Student: The most distinctive residue at this site is a cysteine, on a loop just before a proline and a helix. It belongs to a sulfurtransferase TusA family protein from Nitrososphaerota, and the binder is a nanobody.

Target: MSQGIQIPAGLLRRLEPNRYQLDLRGYTCPYPQLYTARALKEIEKDAILEILIDNPPSRETVPRTIRNNKQEYLGTETQGPGTWKILARKITD

Starting nanobody: QVQLQESGGGLVQAGGSLRLSCAASAASGGIEYMGWYRQAPGKERAAAAAAYDTGIIYAADSVKGRFTISRDNAKNTVYLQMNSLKPEDTAVYYCAAITDDEDLYLYWGQGTQVTVSS

A model of the two together, with the target as the first chain:
């Protein structure tokens, strides 16, 4: 049985034109990568997506998902103990 | 399109062991993620353990040291060895998978019942 993935309300927010935040703290595998893939399809080309995570494996799986979606992985920043911010740019529709 | 076939559930005495298997058919590409989730009566479905094709492993704190996940990438099959079972491990166990492609979908098996009697 398969299902399409919808981002829970409130997690994807526009911060300013062409810049979005996807707050995935509190989510464990495989949801951070699933919601990241969905968000990349929903935002406009050239936008920056900030992805907040606190699930350690997501440091590897979210960048993989960004690249598999043909988008640009810009880097990962430590935000505090057990919390990271991953940056992506949507470069293809 | 992925089909998941689960096996190995059943009834076991507390302190006993069970081994679950889940085989995935892949339409194309590989299977990036395979994992086991469980849902006890009256509770939400929660992750138990999962394995990525790269060797990354996840296990919930409630099962660490008792459950061991392993994966055969050539067969697209994941195994969950459950030791030292407790009555609170009673649940329906679901296999889940994600393919390694651009359009991620979370695929689920039908579930297999595990019942641990005291």
């Amino acid at each position: 049985m398969s299902q399409g993935i919808q981002i829970p309300a409130g997690l994807l927010r526009r911060l300013e034109p062409n810049r979005y935040q996807l707050d995935l703290r509190g989510y464990t595998c495989p949801y951070p990568q699933l919601y990241t893939a969905r968000a990349l399809k929903e935002i406009e080309k050239d936008a920056i997506l900030e992805i907040l995570i606190d699930n350690p494996p997501s440091r590897e799986t979210v960048p993989r998902t960004i690249r598999n979606n043909k988008q640009e992985y810009l880097g990962t920043e430590t935000q505090g103990p057990g919390t990271w911010k991953i940056l992506a740019r949507k470069i293809t529709d | 399109q992925v089909q998941l076939q689960e096996s190995g559930g059943g009834l076991v005495q507390a302190g006993g062991s069970l081994r679950l298997s889940c085989a995935a058919s892949a339409a194309s590409g590989g299977i990036e993620y395979m994992g086991w989730y469980r849902q006890a009566p009256g509770k939400e479905r929660a992750a138990a353990a999962a394995a990525y094709d790269t060797g990354i492993i996840y296990a919930a704190d409630s099962v660490k040291g008792r459950f061991t996940i392993s994966r055969d990438n050539a067969k697209n099959t994941v195994y969950l060895q459950m030791n030292s079972l407790k009555p609170e491990d009673t649940a329906v166990y679901y296999c889940a998978a994600i393919t390694d492609d651009e359009d991620l979908y979370l695929y689920w098996g039908q579930g297999t019942q595990v019942t641990v009697s005291s």

How should I read what follows?

Tutor: Every structure and binding verdict here comes from computation, with no measurement behind it. Numbering runs sequentially along each chain, without an antibody scheme. Each mutant is built on the best design so far and compared with it.

Student: What does p.Tyr33Phe do in CDR1?

Tutor: It is predicted to bind better, so it is carried forward. Either ring rests against the target's Cys29 and Pro30. The edit removes only a hydroxyl, which suggests that this largely nonpolar patch suits a plain aromatic ring.

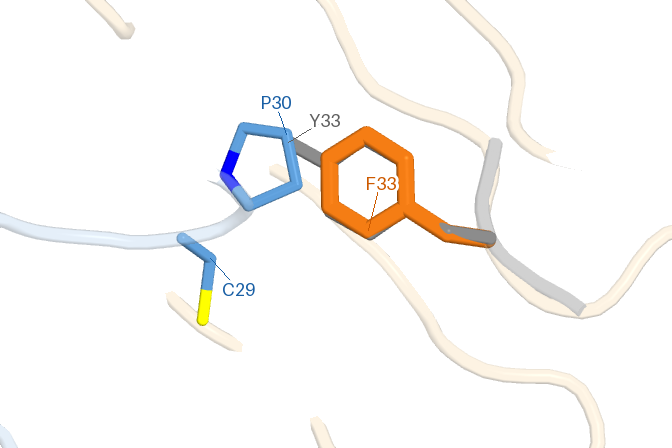
The binder's p.Tyr33Phe beside target Cys29 and Pro30, with the old side chain gray, the new one orange and target residues blue. Here and below, any dashes link polar atoms that lie close in one sampled model; the text counts only contacts that most of the models share.

Student: And p.Tyr105Lys in CDR3?

Tutor: Predicted binding is about the same, and the edit is not kept. Tyrosine only grazes the target's Ser2 and Gln3, and lysine grazes Ser2. Binder Asp100 and Leu104 lose contacts at no clear cost. The ring seems to contribute little here.

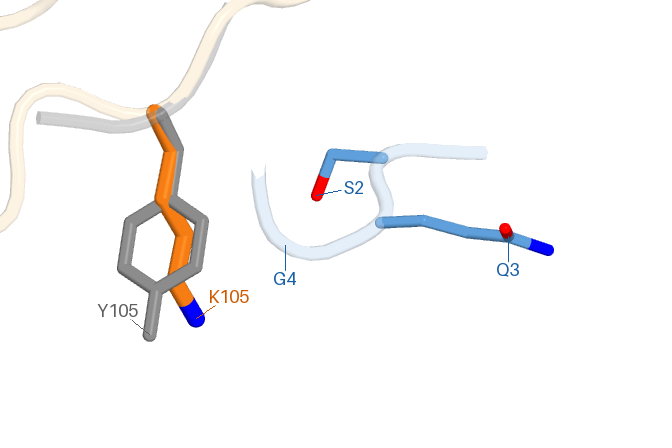
The binder's p.Tyr105Lys with target Ser2, Gln3 and Gly4.

Student: What about its neighbour, with p.Leu106Val?

Tutor: Predicted affinity hardly moves, so leucine stays. The shorter valine gives up the target's Tyr31 and Leu34 for Ile5. Binder Leu104 gains a backbone hydrogen bond to target Ile5 and packing against Arg38 and Lys41, while binder Asp100 and Glu102 lose polar contacts. These changes may cancel out.

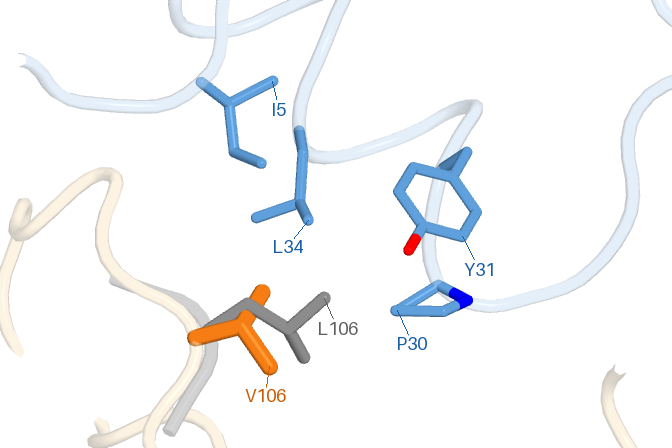
The binder's p.Leu106Val with target Ile5, Pro30, Tyr31 and Leu34.

Student: How does p.Tyr52Thr fare in CDR2?

Tutor: This mutant is predicted to bind far more weakly and is dropped. Tyrosine lies against the target's Cys29, Gln33 and Thr61 and hydrogen-bonds to Gln33, whereas threonine only brushes Thr61. Binder Glu32 also loses its bond to Gln33. Threonine has a hydroxyl too, but apparently lacks the reach and surface of the ring.

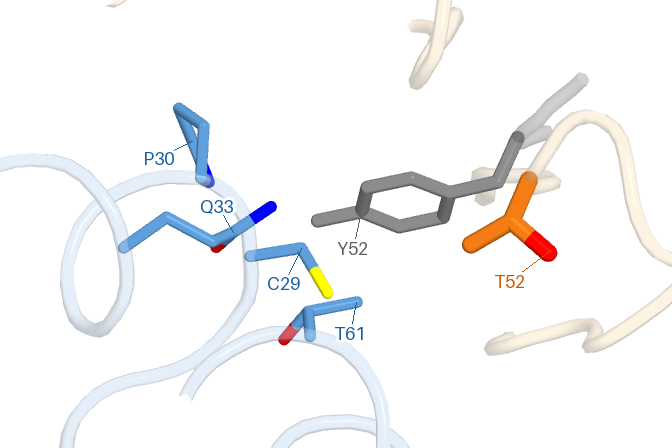
The binder's p.Tyr52Thr with target Cys29, Pro30, Gln33 and Thr61.

Student: What happens with p.Asp100Leu in CDR3?

Tutor: Predicted affinity rises, making this the best design so far. Aspartate forms a salt bridge with the target's Arg64 and a hydrogen bond with Asn68, while leucine just skims Arg64. Binder Glu102 loses its contacts as well, so the contacts do not explain the gain. Perhaps, with binder Glu32 and Asp53 already paired with Arg64, another acid nearby is unhelpful.

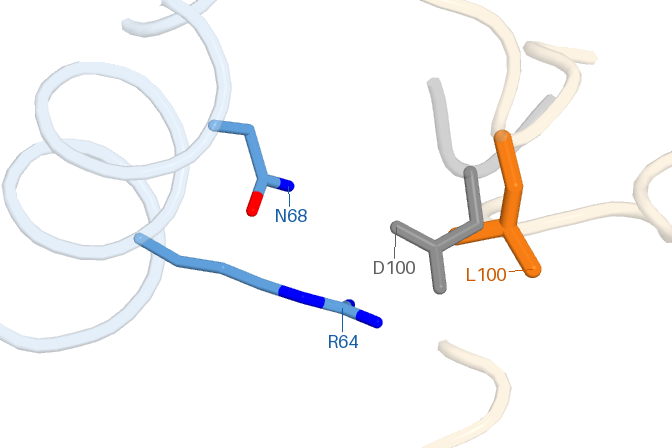
The binder's p.Asp100Leu with target Arg64 and Asn68.

Student: And p.Leu106Phe?

Tutor: Predicted binding is much weaker, so leucine remains. Both side chains meet the target's Pro30, Tyr31 and Leu34, and the mutant even adds backbone hydrogen bonds to target Gln3 and Met1. Those contacts leave the loss unexplained, though a rigid, larger ring may fit this hydrophobic patch poorly.

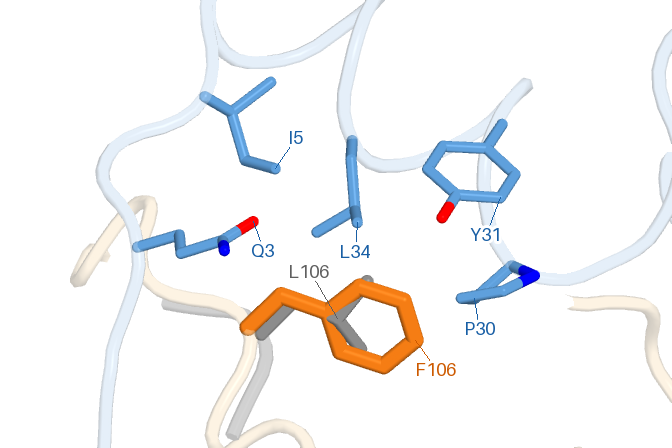
The binder's p.Leu106Phe with target Gln3, Ile5, Pro30, Tyr31 and Leu34.

Student: What does p.Ile56Tyr do in CDR2?

Tutor: It is predicted to bind worse and is set aside. Isoleucine sits against the target's Glu60, while tyrosine lies on Pro57 instead. Binder Tyr107 and Trp108 gain contacts at the target's N-terminus, but leaving Glu60 or adding bulk may cost more.

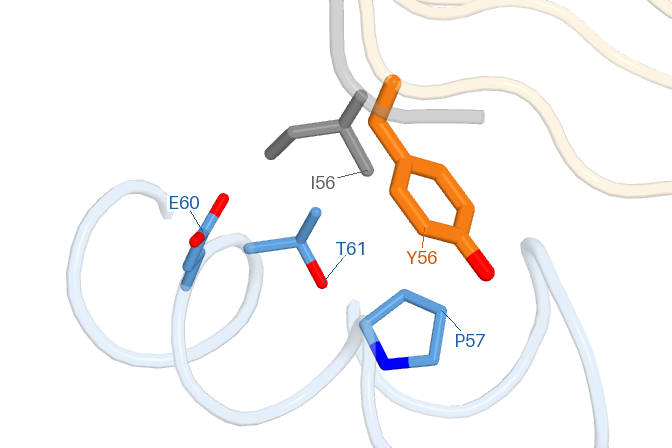
The binder's p.Ile56Tyr with target Pro57, Glu60 and Thr61.

Student: What about p.Leu100Lys together with p.Leu106Phe?

Tutor: The pair is predicted to bind far worse and is discarded. No reliable pose emerges, so the new contacts are unknown. Lysine might be repelled by the target's Arg64, which leucine skims, but binder Phe106 is already costly alone, so lysine's share is unclear.

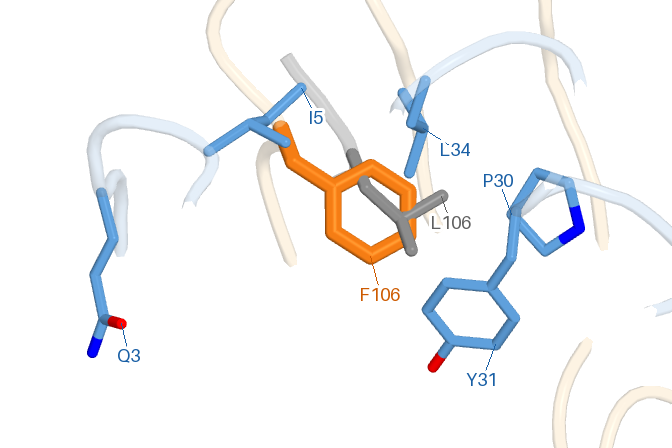
The binder's p.Leu106Phe, one edit of this pair, with target Gln3, Ile5, Pro30, Tyr31 and Leu34.

Student: And p.Phe33Tyr with p.Tyr105Lys?

Tutor: Predicted affinity falls, and neither is kept. Binder Tyr33 holds the target's Pro30 but loses Cys29. Lys105 gives up the tyrosine's packing on target Gln3 and Gly4, and binder Leu106 loses target Leu34. The earlier single edits point toward the restored hydroxyl, though this mutant cannot separate the two.

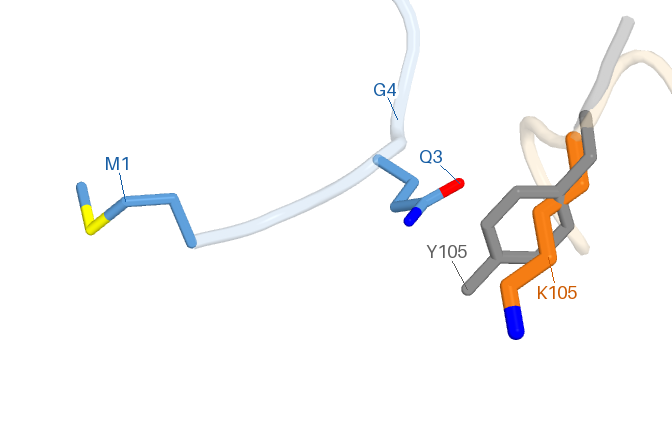
The binder's p.Tyr105Lys, one edit of this pair, with target Met1, Gln3 and Gly4.

Student: How do p.Phe33Tyr, p.Asp53Ser and p.Leu100Phe do together?

Tutor: Predicted affinity falls steeply, so all are dropped. The binder has no dependable pose to inspect. The edits put a hydroxyl back near the target's Pro30, remove an acid paired with Arg64 and enlarge a side chain beside that arginine. Any of them could contribute.

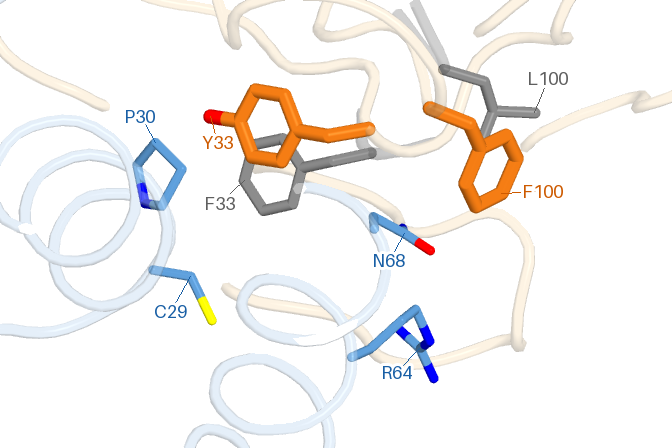
The binder's p.Phe33Tyr and p.Leu100Phe with target Cys29, Pro30, Arg64 and Asn68.

Student: What about p.Glu102Gln in CDR3?

Tutor: Predicted binding is essentially unchanged, and glutamate stays. It has no lasting target contact in the best design so far, while glutamine hydrogen-bonds to the target's Asn68 backbone and to Asn69. Such bonds may merely replace bonds to water.

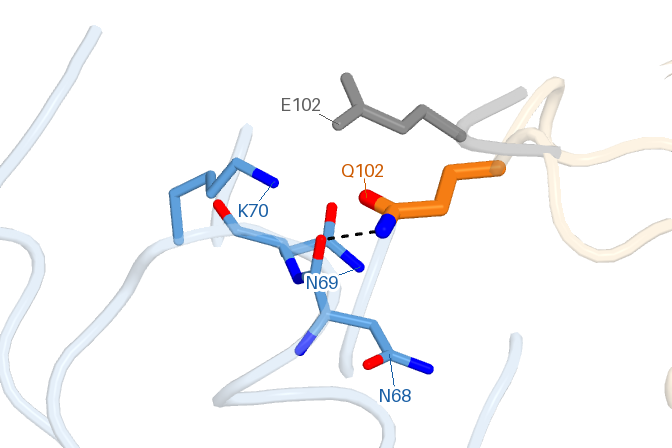
The binder's p.Glu102Gln with target Asn68, Asn69 and Lys70.

Student: And p.Tyr58Phe with p.Leu100Ser?

Tutor: This mutant is predicted to bind more weakly and is not retained. In CDR2, the ring at 58 trades the target's Thr28 for Cys29. Ser100 makes only glancing contact with target Arg64 and Asn68. Either the lost hydroxyl at 58 or the lost hydrophobic bulk at 100 could be responsible.

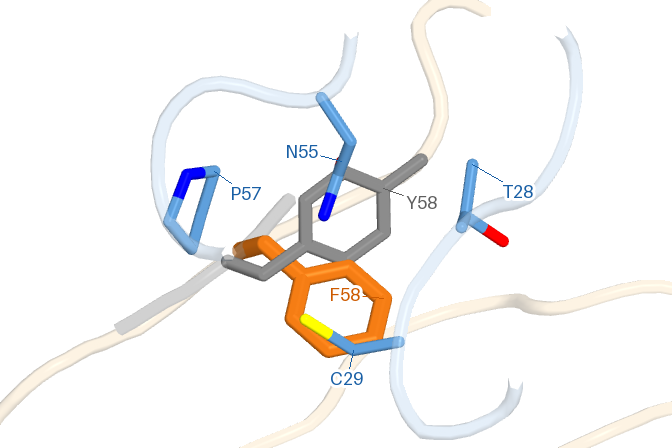
The binder's p.Tyr58Phe, one edit of this pair, with target Thr28, Cys29, Asn55 and Pro57.

Student: What do p.Ile56Thr and p.Tyr105Val do?

Tutor: Predicted binding is stronger, and both enter the best design so far. Threonine resembles isoleucine in its branching, but its hydroxyl turns packing against the target's Glu60 into a hydrogen bond. Val105 meets target Ser2 in place of Gln3 and Gly4, and binder Tyr58 gains contact with target Cys29. A donor beside a carboxylate makes chemical sense, but neither edit is tested alone.

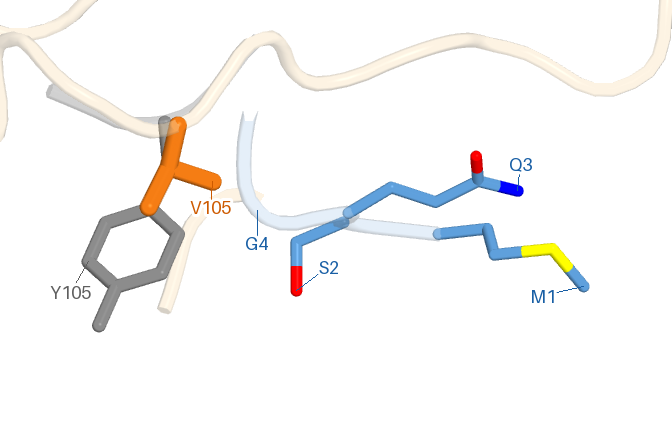
The binder's p.Tyr105Val, one edit of this pair, with target Met1, Ser2, Gln3 and Gly4.

Student: How about p.Ile98Val in CDR3?

Tutor: It is predicted to bind much worse, so isoleucine stays. Valine, one methyl group smaller, keeps the target's Pro30 and Leu34 but loses Gln33. Binder Leu104 loses its backbone bond to target Ile5 and its packing on Arg38. Binder Glu102 and Asp103 gain salt bridges to target Lys70 and Lys41, respectively. In this setting, the trim seems to shift the loop unfavorably.

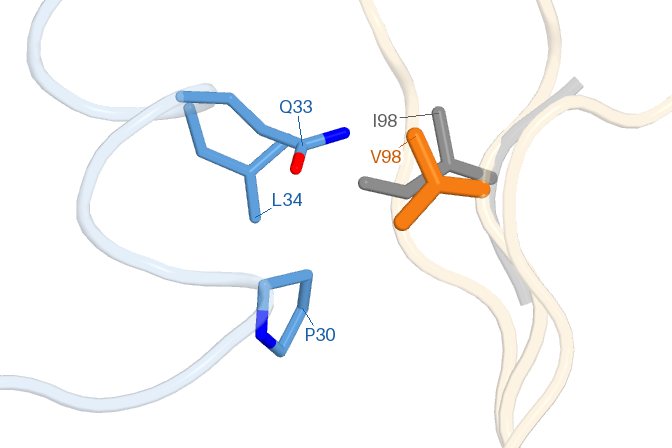
The binder's p.Ile98Val with target Pro30, Gln33 and Leu34.

Student: And p.Met34Leu, p.Thr54Ser and p.Ile98Val together?

Tutor: Predicted binding is weaker, and the set is dropped. Binder position 34, in CDR1, has no persistent target contact with either side chain. In CDR2, position 54 swaps a faint touch on the target's Arg64 for one on Glu60. Val98 again loses target Gln33, and binder Asp103 loses its hydrogen bond to Asn69, but binder Leu104 holds its contacts.

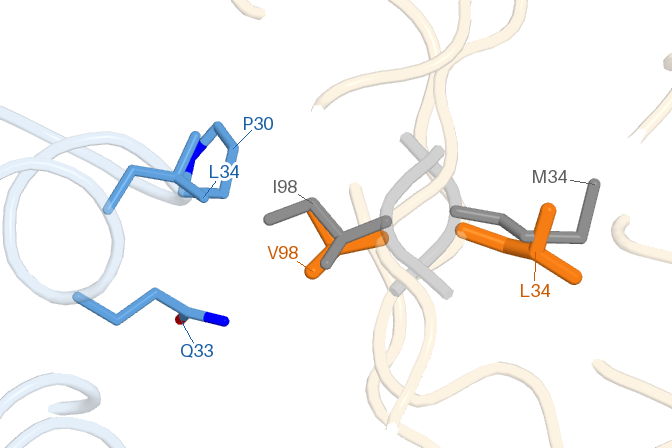
The binder's p.Ile98Val and p.Met34Leu with target Pro30, Gln33 and Leu34.

Student: What about just p.Thr54Ser and p.Ile98Val?

Tutor: Predicted affinity falls sharply, so neither is adopted. Ser54 brushes the target's Glu60 and Arg64, Val98 loses Gln33, and binder Leu104 again lets go of target Ile5 and Arg38. This mutant differs from the previous one only at binder position 34, suggesting that leucine there softens the loss indirectly.

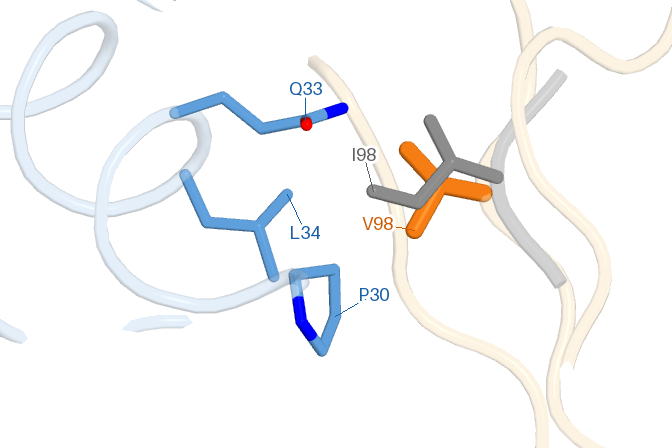
The binder's p.Ile98Val, one edit of this pair, with target Pro30, Gln33 and Leu34.

Student: And p.Met34Leu, p.Ile98Val and p.Thr99Pro?

Tutor: This mutant is predicted to bind more tightly and becomes the best design so far. Val98 still lacks the target's Gln33, and neither binder Leu34 nor Pro99 makes steady target contact. Elsewhere, binder Tyr37 gains packing on target Tyr31, binder Asp103 on Ala37, and binder Trp108 hydrogen-bonds to Gln3. Proline restricts the backbone and may hold CDR3 in a shape that suits valine, but no mutant isolates it.

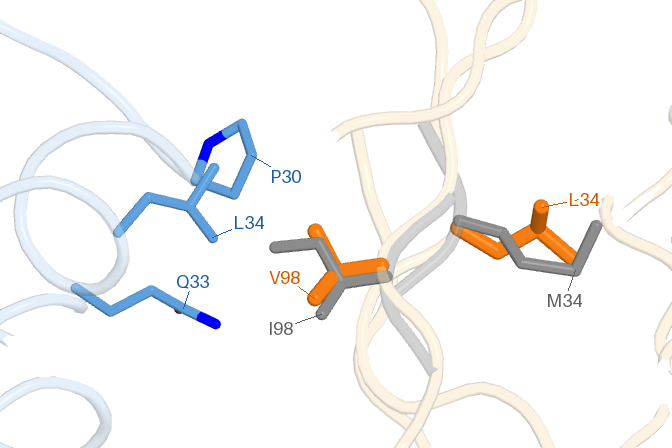
The binder's p.Ile98Val and p.Met34Leu with target Pro30, Gln33 and Leu34.

Student: What does p.Asp53Gly do in CDR2?

Tutor: Predicted binding is far weaker, and aspartate stays. It forms a salt bridge with the target's Arg64, whereas the glycine mutant has no trustworthy pose. Losing the charge probably matters, in keeping with the earlier mutant containing Ser53, though glycine may also loosen the loop.

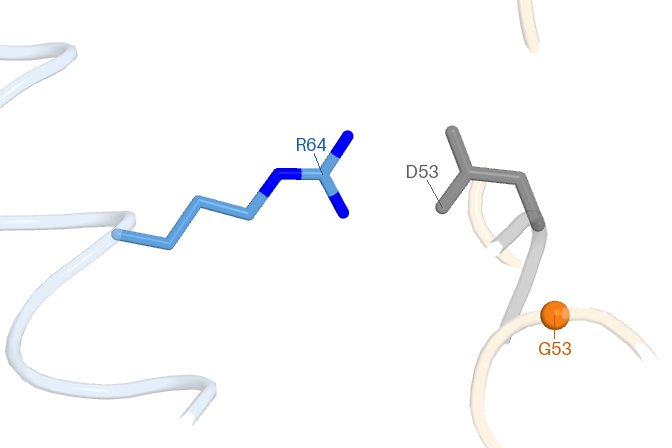
The binder's p.Asp53Gly, laid onto the earlier design's pose, with target Arg64.

Student: Which design comes out best overall?

Tutor: The one carrying p.Tyr33Phe, p.Met34Leu, p.Ile56Thr, p.Ile98Val, p.Thr99Pro, p.Asp100Leu and p.Tyr105Val. It is predicted to bind far better than the starting nanobody, and its modelled interface is confident.

Final nanobody: QVQLQESGGGLVQAGGSLRLSCAASAASGGIEFLGWYRQAPGKERAAAAAAYDTGTIYAADSVKGRFTISRDNAKNTVYLQMNSLKPEDTAVYYCAAVPLDEDLVLYWGQGTQVTVSS

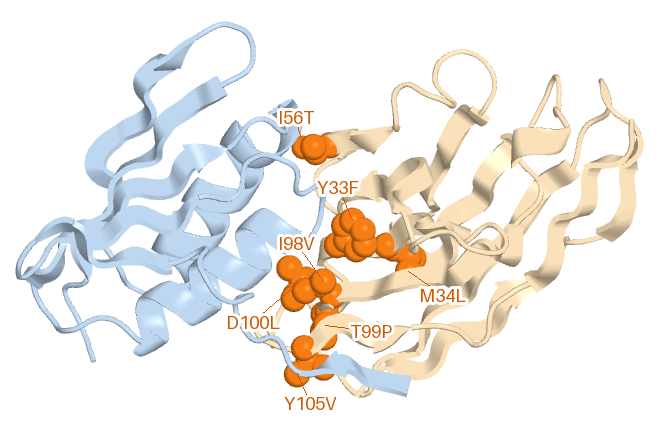
The whole final complex, with the target pale blue, the binder pale orange and side chains that differ from the start as orange spheres.

Student: So what does this target want from a binder?

Tutor: The predictions favor aromatic rings around the target's Cys29: binder Phe33 against Cys29 and Pro30, and Tyr52 reaching Gln33 and Thr61. Framework Tyr37 also bonds to the target's Cys29 backbone, though it is never varied.

At the target's Arg64, they favor keeping binder Asp53, which pairs with it alongside the untested Glu32, and they prefer leucine to aspartate at binder position 100. Target Glu60 appears to suit a small hydrogen-bond donor such as binder Thr56.

The patch around the target's Pro30, Tyr31 and Leu34 suits aliphatic side chains at binder positions 98 and 106, with Val98 favored only in the company of binder Leu34 and Pro99. Binder Leu104, Leu106 and Trp108 make backbone hydrogen bonds to the target's N-terminal stretch, while positions 102 and 105 seem more tolerant.

The predictions argue against shrinking binder Tyr52, removing the acid at 53, putting tyrosine at 33 or 56 or phenylalanine at 106, and trimming Ile98 on its own.